Q: The target is sporulation protein SsgA: MHALTTPITMRLITGERHTRDLDVAWSYRPDDPCVISLDFRGSGSDAVWELSRDLLAAGVRTPAGEGDVHVSPFDGTRTLIALGGVEGVALLAVRTEELDRFLAATDELVPAGSEHSRIDWDHDLARLLAG

The starting antibody Fv, numbered sequentially along each chain: VH: EVQLQQSGAELVKPGASVKLSCTASGFLILMLQIHWVKQRPEKGLEWIGRIYSVLGSIKYDPKFQDKATITADTSSNTAYLQLSSLTSEDTAVYYCAGQAGNGFDYWGQGTTLTVSS VL: DIQMTQSPASLSASVGETVTITCRASGNIDNELAWYQQKQGKSPQLLVYNANTLEDGVPSRFSGSGSGTQYSLKINSLQPEDFGSYYCQHYDDDSVTFGGGTKLEIK

Computed backbone of the complex, before any changes:
């Protein structure tokens, strides 16, 4: 199975009434099936975030949070994602239709509830031993 | 799950000020629109205003612009309603309500304010 | 300013009956309308938003309908726990307006 990568425009909310549009590479790998990667490096940042697929799916409908990531409906057409960090919280809006399309594409590759058959145990073991 | 916990009942004299609080748990208050709603005994619901900290946006019903001040402290996950120059007309239950996109999904338990000489 | 006129102000009905509560806006509100239930001594609870979308966990006997300036909440097969007050609400980015409320009493 091939990785899924697509650019999605996200709106970074900065200060009072200021926003900045970012082109963010969203990616999903069937061999890491619980995780969606957001790569901001193409937008002048050096950040890559790994988010729970289940958290994103839940947050489209109702406020949901895990650790440093919080997701909620923003308005009738956009979803709000908060990414926490040492220096504060980055607030990003994304069109809900685009997020839903991406999640649906990931579900076609690895249906929700079947993720455990895709876990790369060799990769996980390598991280543990390096640790 | 998101929960809103409001401060306890207040008994105050006319002319004083009071500050009511609404603390969120289970989510970040900065990502919610926090509304304040007044309900006098056996009366309907009146919208006072709301704060949306993610946008730095505060709005008031014109009836309350000179009566109410809405603030929030994102570090304590708490929103506030300050009422000034209190009169008997301010005697009511005050609710905070949270909105995440659609409708007021989350409601505090209400704070009873009694203004009596 | 949009004004909301809700009717009736009070309503009595028996368990098992179907009731309808109406809300009229002073201008077109494009389905920016919600319905709330408030049981005696409790906080309001959201039932319907965007005129016709049922909130999760709300029984399917509740439904919202309408467009433009005329909106309705329908309760099919009324249950004893449906006793209380009902409010419509118009909302937009700048303001919120509640209707005057309807007190629903079970015969």
């Amino acid at each position: 199975m091939h990785a899924l990568t697509t650019p999605i425009t996200m709106r970074l909310i900065t200060g009072e009434r200021h926003t900045r549009d970012l082109d963010v590479a969203w990616s999903y790998r069937p061999d890491d099936p619980c995780v969606i990667s957001l790569d901001f490096r193409g937008s002048g940042s050096d950040a890559v975030w790994e988010l729970s697929r289940d958290l994103l799916a839940a947050g489209v409908r109702t406020p949901a949070g895990e650790g440093d990531v919080h997701v909620s409906p923003f308005d009738g057409t956009r979803t709000l994602i908060a990414l926490g960090g040492v220096e504060g919280v980055a607030l990003l809006a994304v069109r809900t239709e685009e997020l839903d399309r991406f999640l649906a594409a990931t579900d076609e590759l690895v249906p929700a509830g079947s993720e455990h058959s895709r876990i790369d145990w060799d990769h996980d073991l390598a991280r543990l031993l390096a640790g | 799950e998101v929960q809103l916990q409001q401060s306890g009942a207040e008994l105050v004299k006319p002319g004083a000020s009071v500050k009511l609080s609404c603390t969120a748990s289970g989510f970040l208050i900065l990502m919610l629109q926090i509304h304040w709603v007044k309900q006098r005994p056996e009366k309907g619901l009146e919208w006072i205003g709301r704060i949306y900290s993610v946008l730095g946006s505060i709005k008031y019903d014109p009836k309350f612009q000179d009566k109410a001040t809405i603030t929030a402290d994102t570090s304590s996950n708490t929103a506030y309603l300050q009422l000034s120059s209190l009169t008997s007309e301010d005697t009511a239950v005050y609710y905070c309500a949270g909105q995440a996109g659609n409708g007021f999904d989350y409601w505090g338990q209400g704070t009873t304010l009694t203004v009596s000489s | 300013d949009i004004q909301m006129t809700q009717s009736p102000a009070s309503l009595s009905a028996s368990v098992g009956e179907t009731v309808t509560i109406t809300c009229r806006a002073s201008g077109n509100i494009d389905n920016e309308l919600a319905w709330y239930q408030q049981k005696q001594g409790k906080s309001p609870q959201l039932l319907v938003y965007n005129a016709n979308t049922l909130e999760d966990g709300v029984p399917s006997r509740f439904s919202g309908s309408g467009s433009g300036t005329q909106y309705s909440l329908k309760i099919n097969s009324l249950q004893p726990e449906d006793f209380g007050s009902y409010y419509c609400q118009h909302y937009d980015d700048d303001s919120v307006t509640f209707g005057g409320g309807t007190k629903l009493e079970i015969k």

A: All structures and binding changes here are computational predictions, not measurements.

Q: What comes of leucine in place of heavy Ile29 and aspartate in place of heavy Gly56?

A: This mutant scores above the start and becomes the incumbent. Position 29, in CDR-H1, has no steady contact either way. In CDR-H2, Asp56 grazes the target's Glu16, which glycine did not. Brushing a like charge hardly explains the gain.

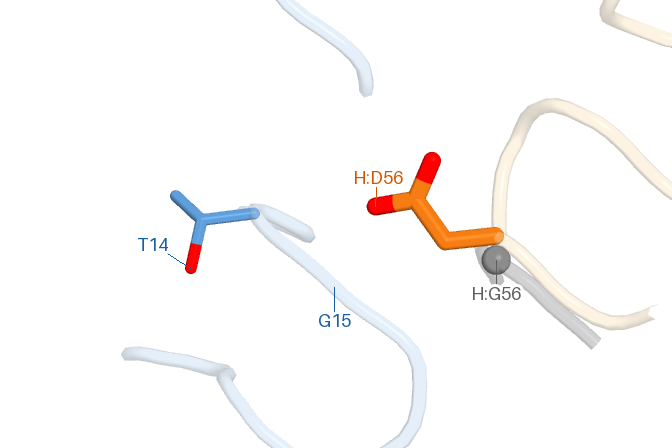
Aspartate in place of heavy Gly56 near the target's Thr14 and Gly15, with the old side chain gray, the new orange and the target blue. These views use one predicted model apiece and draw its polar contacts as dashes; the description keeps to bonds found in a majority of the models.

Q: And alanine in place of both heavy Val54 and heavy Asp105?

A: It scores above the incumbent, so both substitutions carry forward. Val54 packs against the target's Leu80 and Leu91, while alanine only brushes them and Ile13. Position 105, in CDR-H3, makes no steady contact. However, heavy Leu55 gains the target's Ile13, and heavy Ser57 hydrogen-bonds to its Glu16. A smaller residue 54 may let CDR-H2 settle closer.

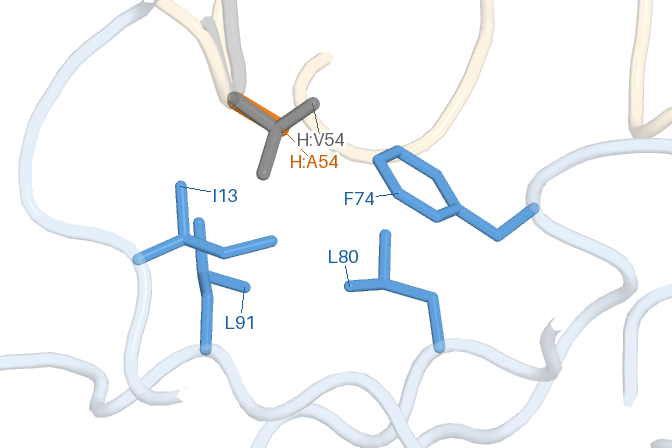
Alanine in place of heavy Val54, with the target's Ile13, Phe74, Leu80 and Leu91.

Q: How about methionine in place of heavy Phe27, serine in place of Met31 and phenylalanine in place of Ala100?

A: The mutant scores far below the incumbent, with no reliable placement. In the incumbent, Phe27 covers the target's Pro63, Ala64, His70 and Ser72; Met31 lies against His70, Val71, Leu80 and Ala82; and Ala100 meets Pro63. Lost hydrophobic packing or crowding at Pro63 could be responsible.

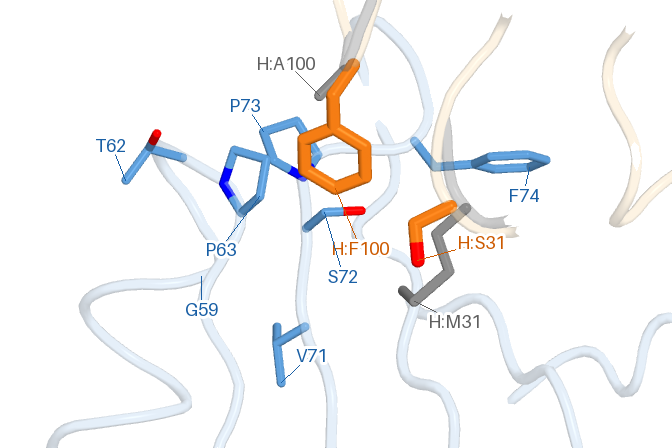
Phenylalanine in place of heavy Ala100 and serine in place of Met31, overlaid on the earlier pose near the target's Pro63 and Val71.

Q: Tyrosine in place of heavy Leu28, with leucine in place of Lys59?

A: That scores below the incumbent. Tyr28 keeps leucine's contact with the target's His70 and adds Ala82 and Val89. But Leu59 cannot form lysine's salt bridge to the target's Glu16, and the Ser57 hydrogen bond and Leu55's packing on Ile13 also go. Those losses plausibly outweigh the added packing.

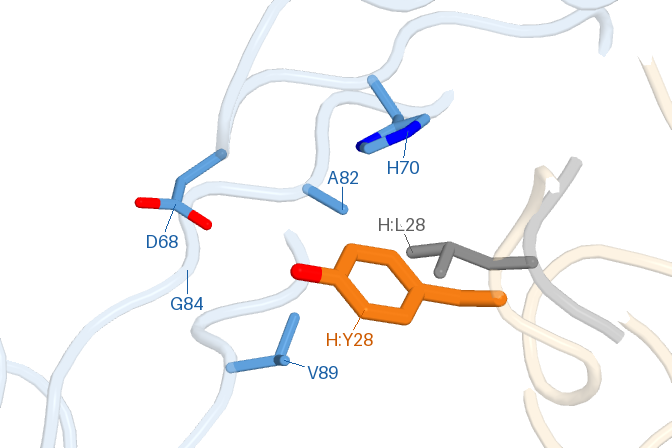
Tyrosine in place of heavy Leu28, beside the target's His70, Ala82 and Val89.

Q: What about threonine in place of heavy Met31 and glutamate in place of Gly101?

A: The pair scores far below the incumbent, and the model cannot position it confidently. Threonine probably lacks methionine's reach toward the target's Leu80 and Ala82. Glutamate adds bulk and charge where CDR-H3's glycine skims the target's Pro73, Phe74 and acidic Asp75.

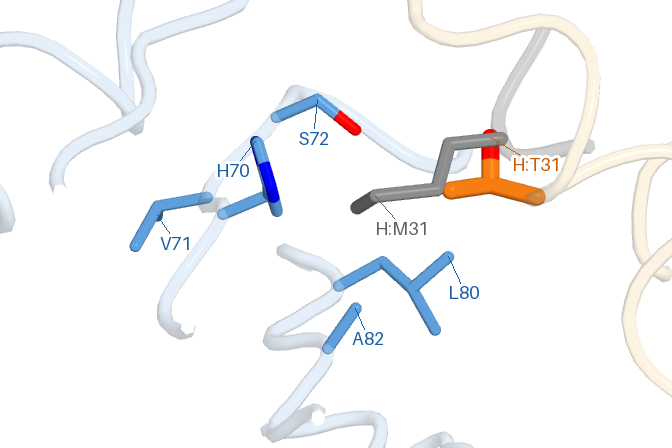
Threonine in place of heavy Met31, with the target's His70, Val71, Leu80 and Ala82.

Q: Isoleucine in place of heavy Leu55, and aspartate in place of Gly101?

A: The incumbent stays, as this scores below it. Leu55 touches the target's Ile13, Glu16 and Phe74 and shares a backbone hydrogen bond with Glu16; isoleucine keeps only Phe74. Heavy Ser57 and Lys59 lose Glu16 too. Asp101 packs against the target's Pro73 and heavy Tyr52 hydrogen-bonds to Phe74's backbone, apparently without compensating.

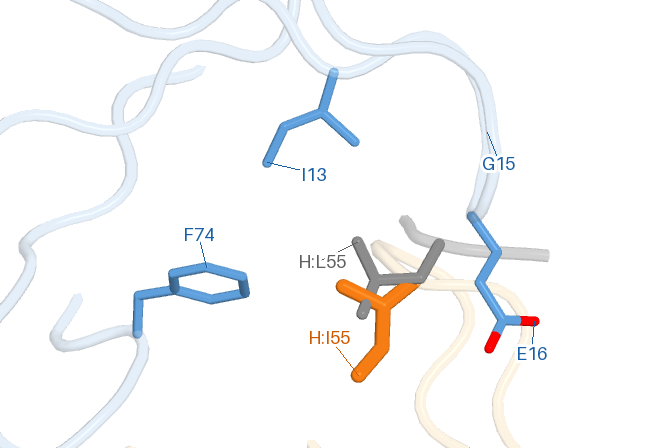
Isoleucine in place of heavy Leu55, near the target's Ile13, Glu16 and Phe74.

Q: Suppose it has arginine in place of heavy Phe27 and asparagine in place of Leu28?

A: Then it scores far below the incumbent, without a dependable pose. Both original side chains rest on the target's His70. Making them polar likely spoils the hydrophobic cover over that strand.

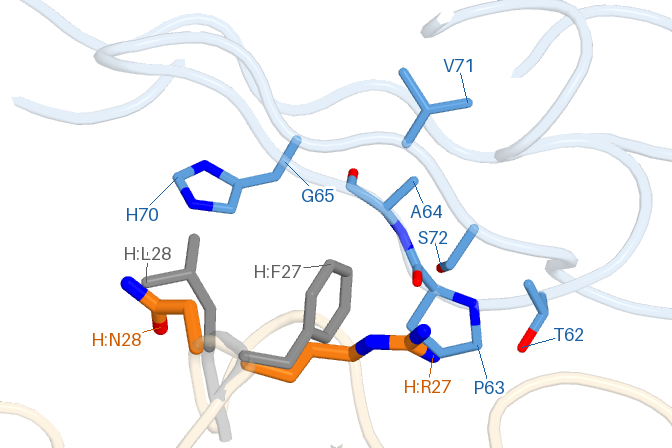
Arginine in place of heavy Phe27 and asparagine in place of Leu28, overlaid on the earlier pose near the target's Pro63 and His70.

Q: How does lysine in place of heavy Leu55 fare with histidine in place of Asp56?

A: It scores far below the incumbent. His56 packs against the target's Gly15 and Glu16, which aspartate only grazes, but Lys55 retains just Phe74. The Lys59 salt bridge disappears, as does heavy framework Val2's contact with the target's Pro63. Like isoleucine, lysine seems unable to reproduce leucine's fit.

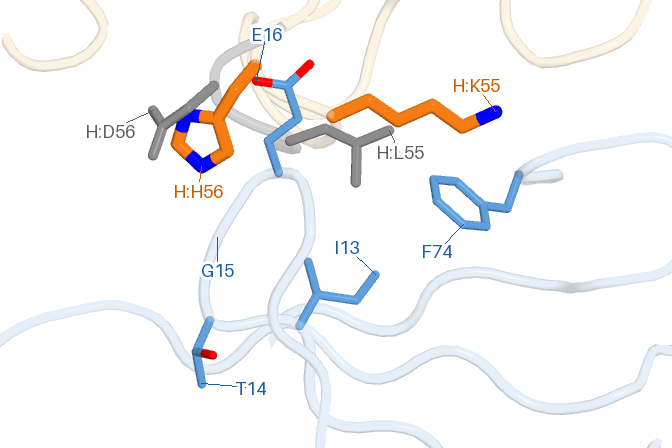
Lysine in place of heavy Leu55 and histidine in place of Asp56, by the target's Ile13, Gly15, Glu16 and Phe74.

Q: Take alanine in place of heavy Leu32, proline in place of Tyr52 and tyrosine in place of Ala100.

A: This mutant scores far below the incumbent, its placement uncertain. Tyr52 normally packs against the target's Phe74, while Leu32 brushes Pro63 next to Ala100. Proline removes an aromatic partner and may distort CDR-H2, and tyrosine may crowd Pro63.

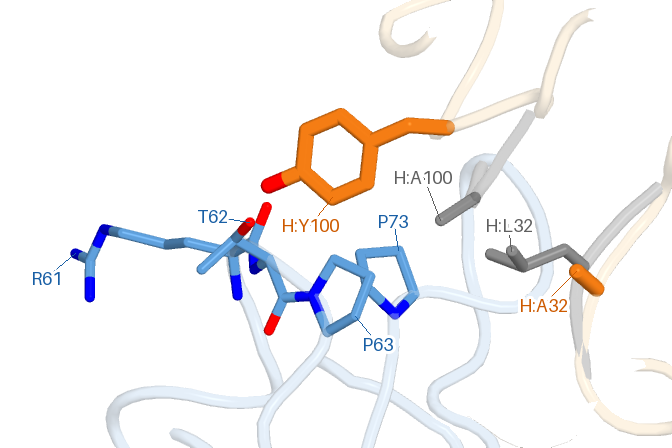
Tyrosine in place of heavy Ala100 and alanine in place of Leu32, overlaid on the earlier pose near the target's Pro63 and Pro73.

Q: And threonine in place of heavy Gly101 with aspartate in place of Asn102?

A: Together they score far below the incumbent. Thr101 presses on the target's Pro73, and position 102 still has no steady contact. Elsewhere, heavy Val2, Leu55 and Ser57 each lose a contact, suggesting that the binder shifts.

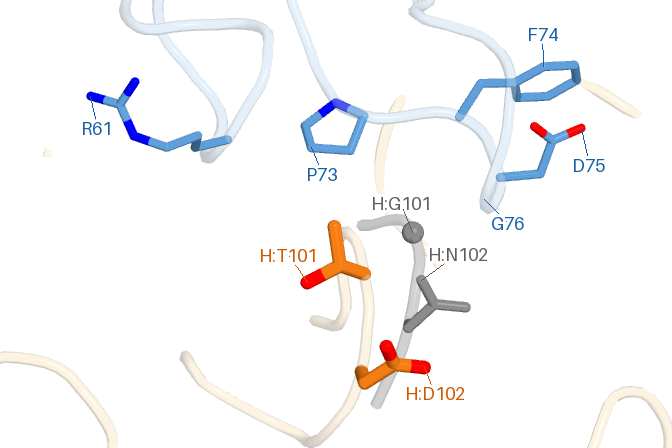
Threonine in place of heavy Gly101 and aspartate in place of Asn102, near the target's Pro73 and Asp75.

Q: What if threonine in place of heavy Gly101 accompanies asparagine in place of Lys59?

A: The result scores below the incumbent. Thr101 again meets the target's Pro73, while uncharged Asn59 forfeits the Glu16 salt bridge. Heavy Val2 and Leu55 lose contacts again, hinting that the shared threonine displaces the binder.

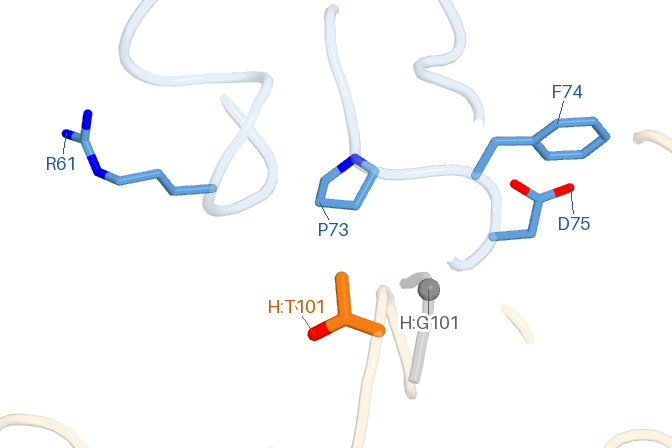
Threonine in place of heavy Gly101, with the target's Arg61, Pro73, Phe74 and Asp75.

Q: What follows from tryptophan in place of heavy Leu30, aspartate in place of heavy Ser53 and glutamine in place of light Glu55?

A: Scoring above the incumbent, this mutant replaces it. Leu30 reaches only the target's Leu91, whereas tryptophan's broad ring spans Ala82, Val89 and Leu91, although heavy Met31 loses Val71. The other positions make no steady contact before or after. Wider hydrophobic coverage is the likeliest explanation, but no mutant isolates it.

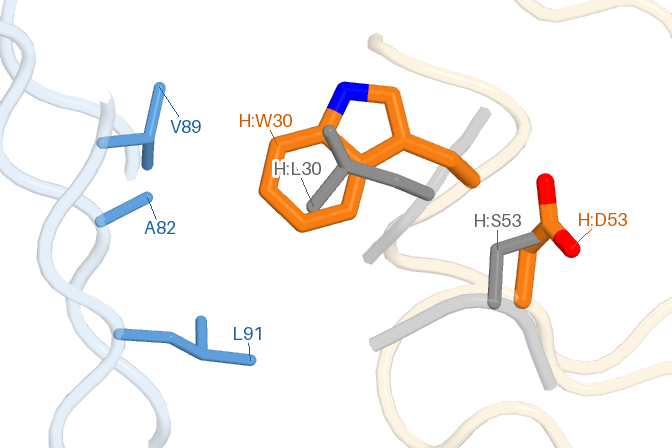
Tryptophan in place of heavy Leu30 and aspartate in place of Ser53, with the target's Ala82, Val89 and Leu91.

Q: Arginine in place of heavy Phe27, with leucine in place of Ala100?

A: It scores far below the new incumbent, and no trustworthy pose emerges. Both original residues pack against the target's Pro63, where charge or extra bulk may fit poorly.

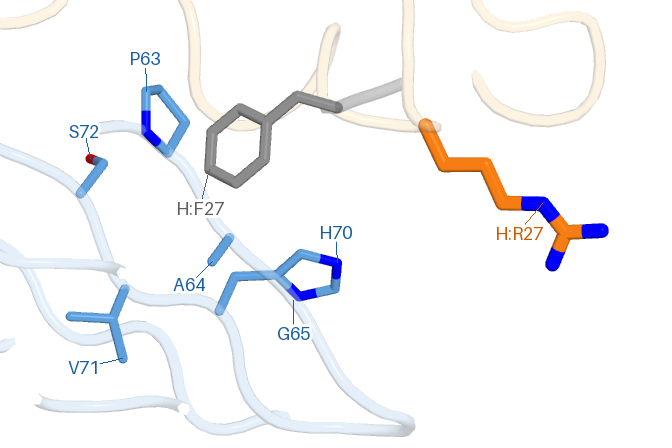
Arginine in place of heavy Phe27, near the target's Pro63, Ala64, His70 and Ser72.

Q: And tryptophan in place of heavy Phe27, with valine in place of Met31?

A: This also scores far below the incumbent and cannot be placed confidently. Hydrophobicity alone seems insufficient: tryptophan may be too large between the target's Pro63 and His70, and valine too short to reach Leu80.

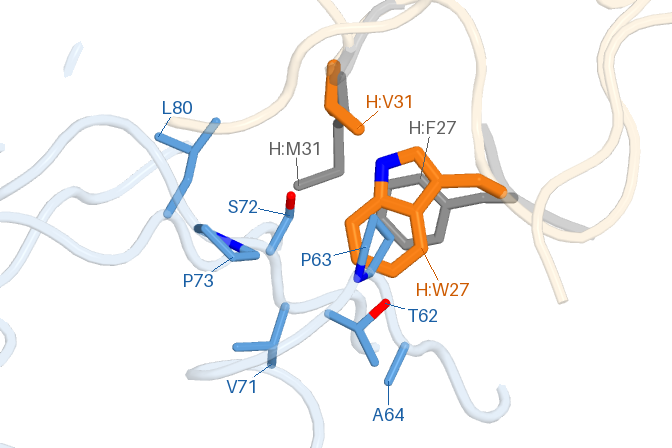
Tryptophan in place of heavy Phe27 and valine in place of Met31, overlaid on the earlier pose near the target's Pro63 and Leu80.

Q: Which design is best overall?

A: The incumbent carrying heavy Leu29, Trp30, Asp53, Ala54, Asp56 and Ala105, plus light Gln55. It scores far above the start, with a confidently predicted interface: VH: EVQLQQSGAELVKPGASVKLSCTASGFLLWMLQIHWVKQRPEKGLEWIGRIYDALDSIKYDPKFQDKATITADTSSNTAYLQLSSLTSEDTAVYYCAGQAGNGFAYWGQGTTLTVSS VL: DIQMTQSPASLSASVGETVTITCRASGNIDNELAWYQQKQGKSPQLLVYNANTLQDGVPSRFSGSGSGTQYSLKINSLQPEDFGSYYCQHYDDDSVTFGGGTKLEIK

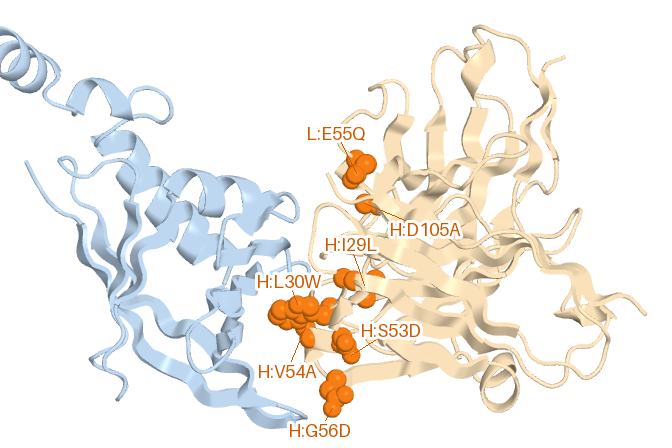
The final complex, with the target pale blue, the binder pale orange and changed side chains as orange spheres.

Q: What does this target want?

A: The predictions favor hydrophobic heavy-chain packing across its strands and adjoining loops. In CDR-H1, that means phenylalanine at 27 over the target's Pro63 and His70, leucine at 28 on His70, tryptophan at 30 over Val89 and Leu91, and methionine at 31 reaching Leu80. In CDR-H2, they favor Tyr52 and Leu55 against the target's Phe74, beside a small residue 54. Heavy Val2, Ala100 and Tyr106 surround the target's Pro63, with Tyr106 hydrogen-bonding to Thr62.

They disfavor replacing heavy Phe27 or Leu55, shortening Met31, enlarging Ala100 or Gly101, and removing Lys59's charge, though its salt bridge is not among the final design's main contacts. Because substitutions always come in groups, each preference remains an inference.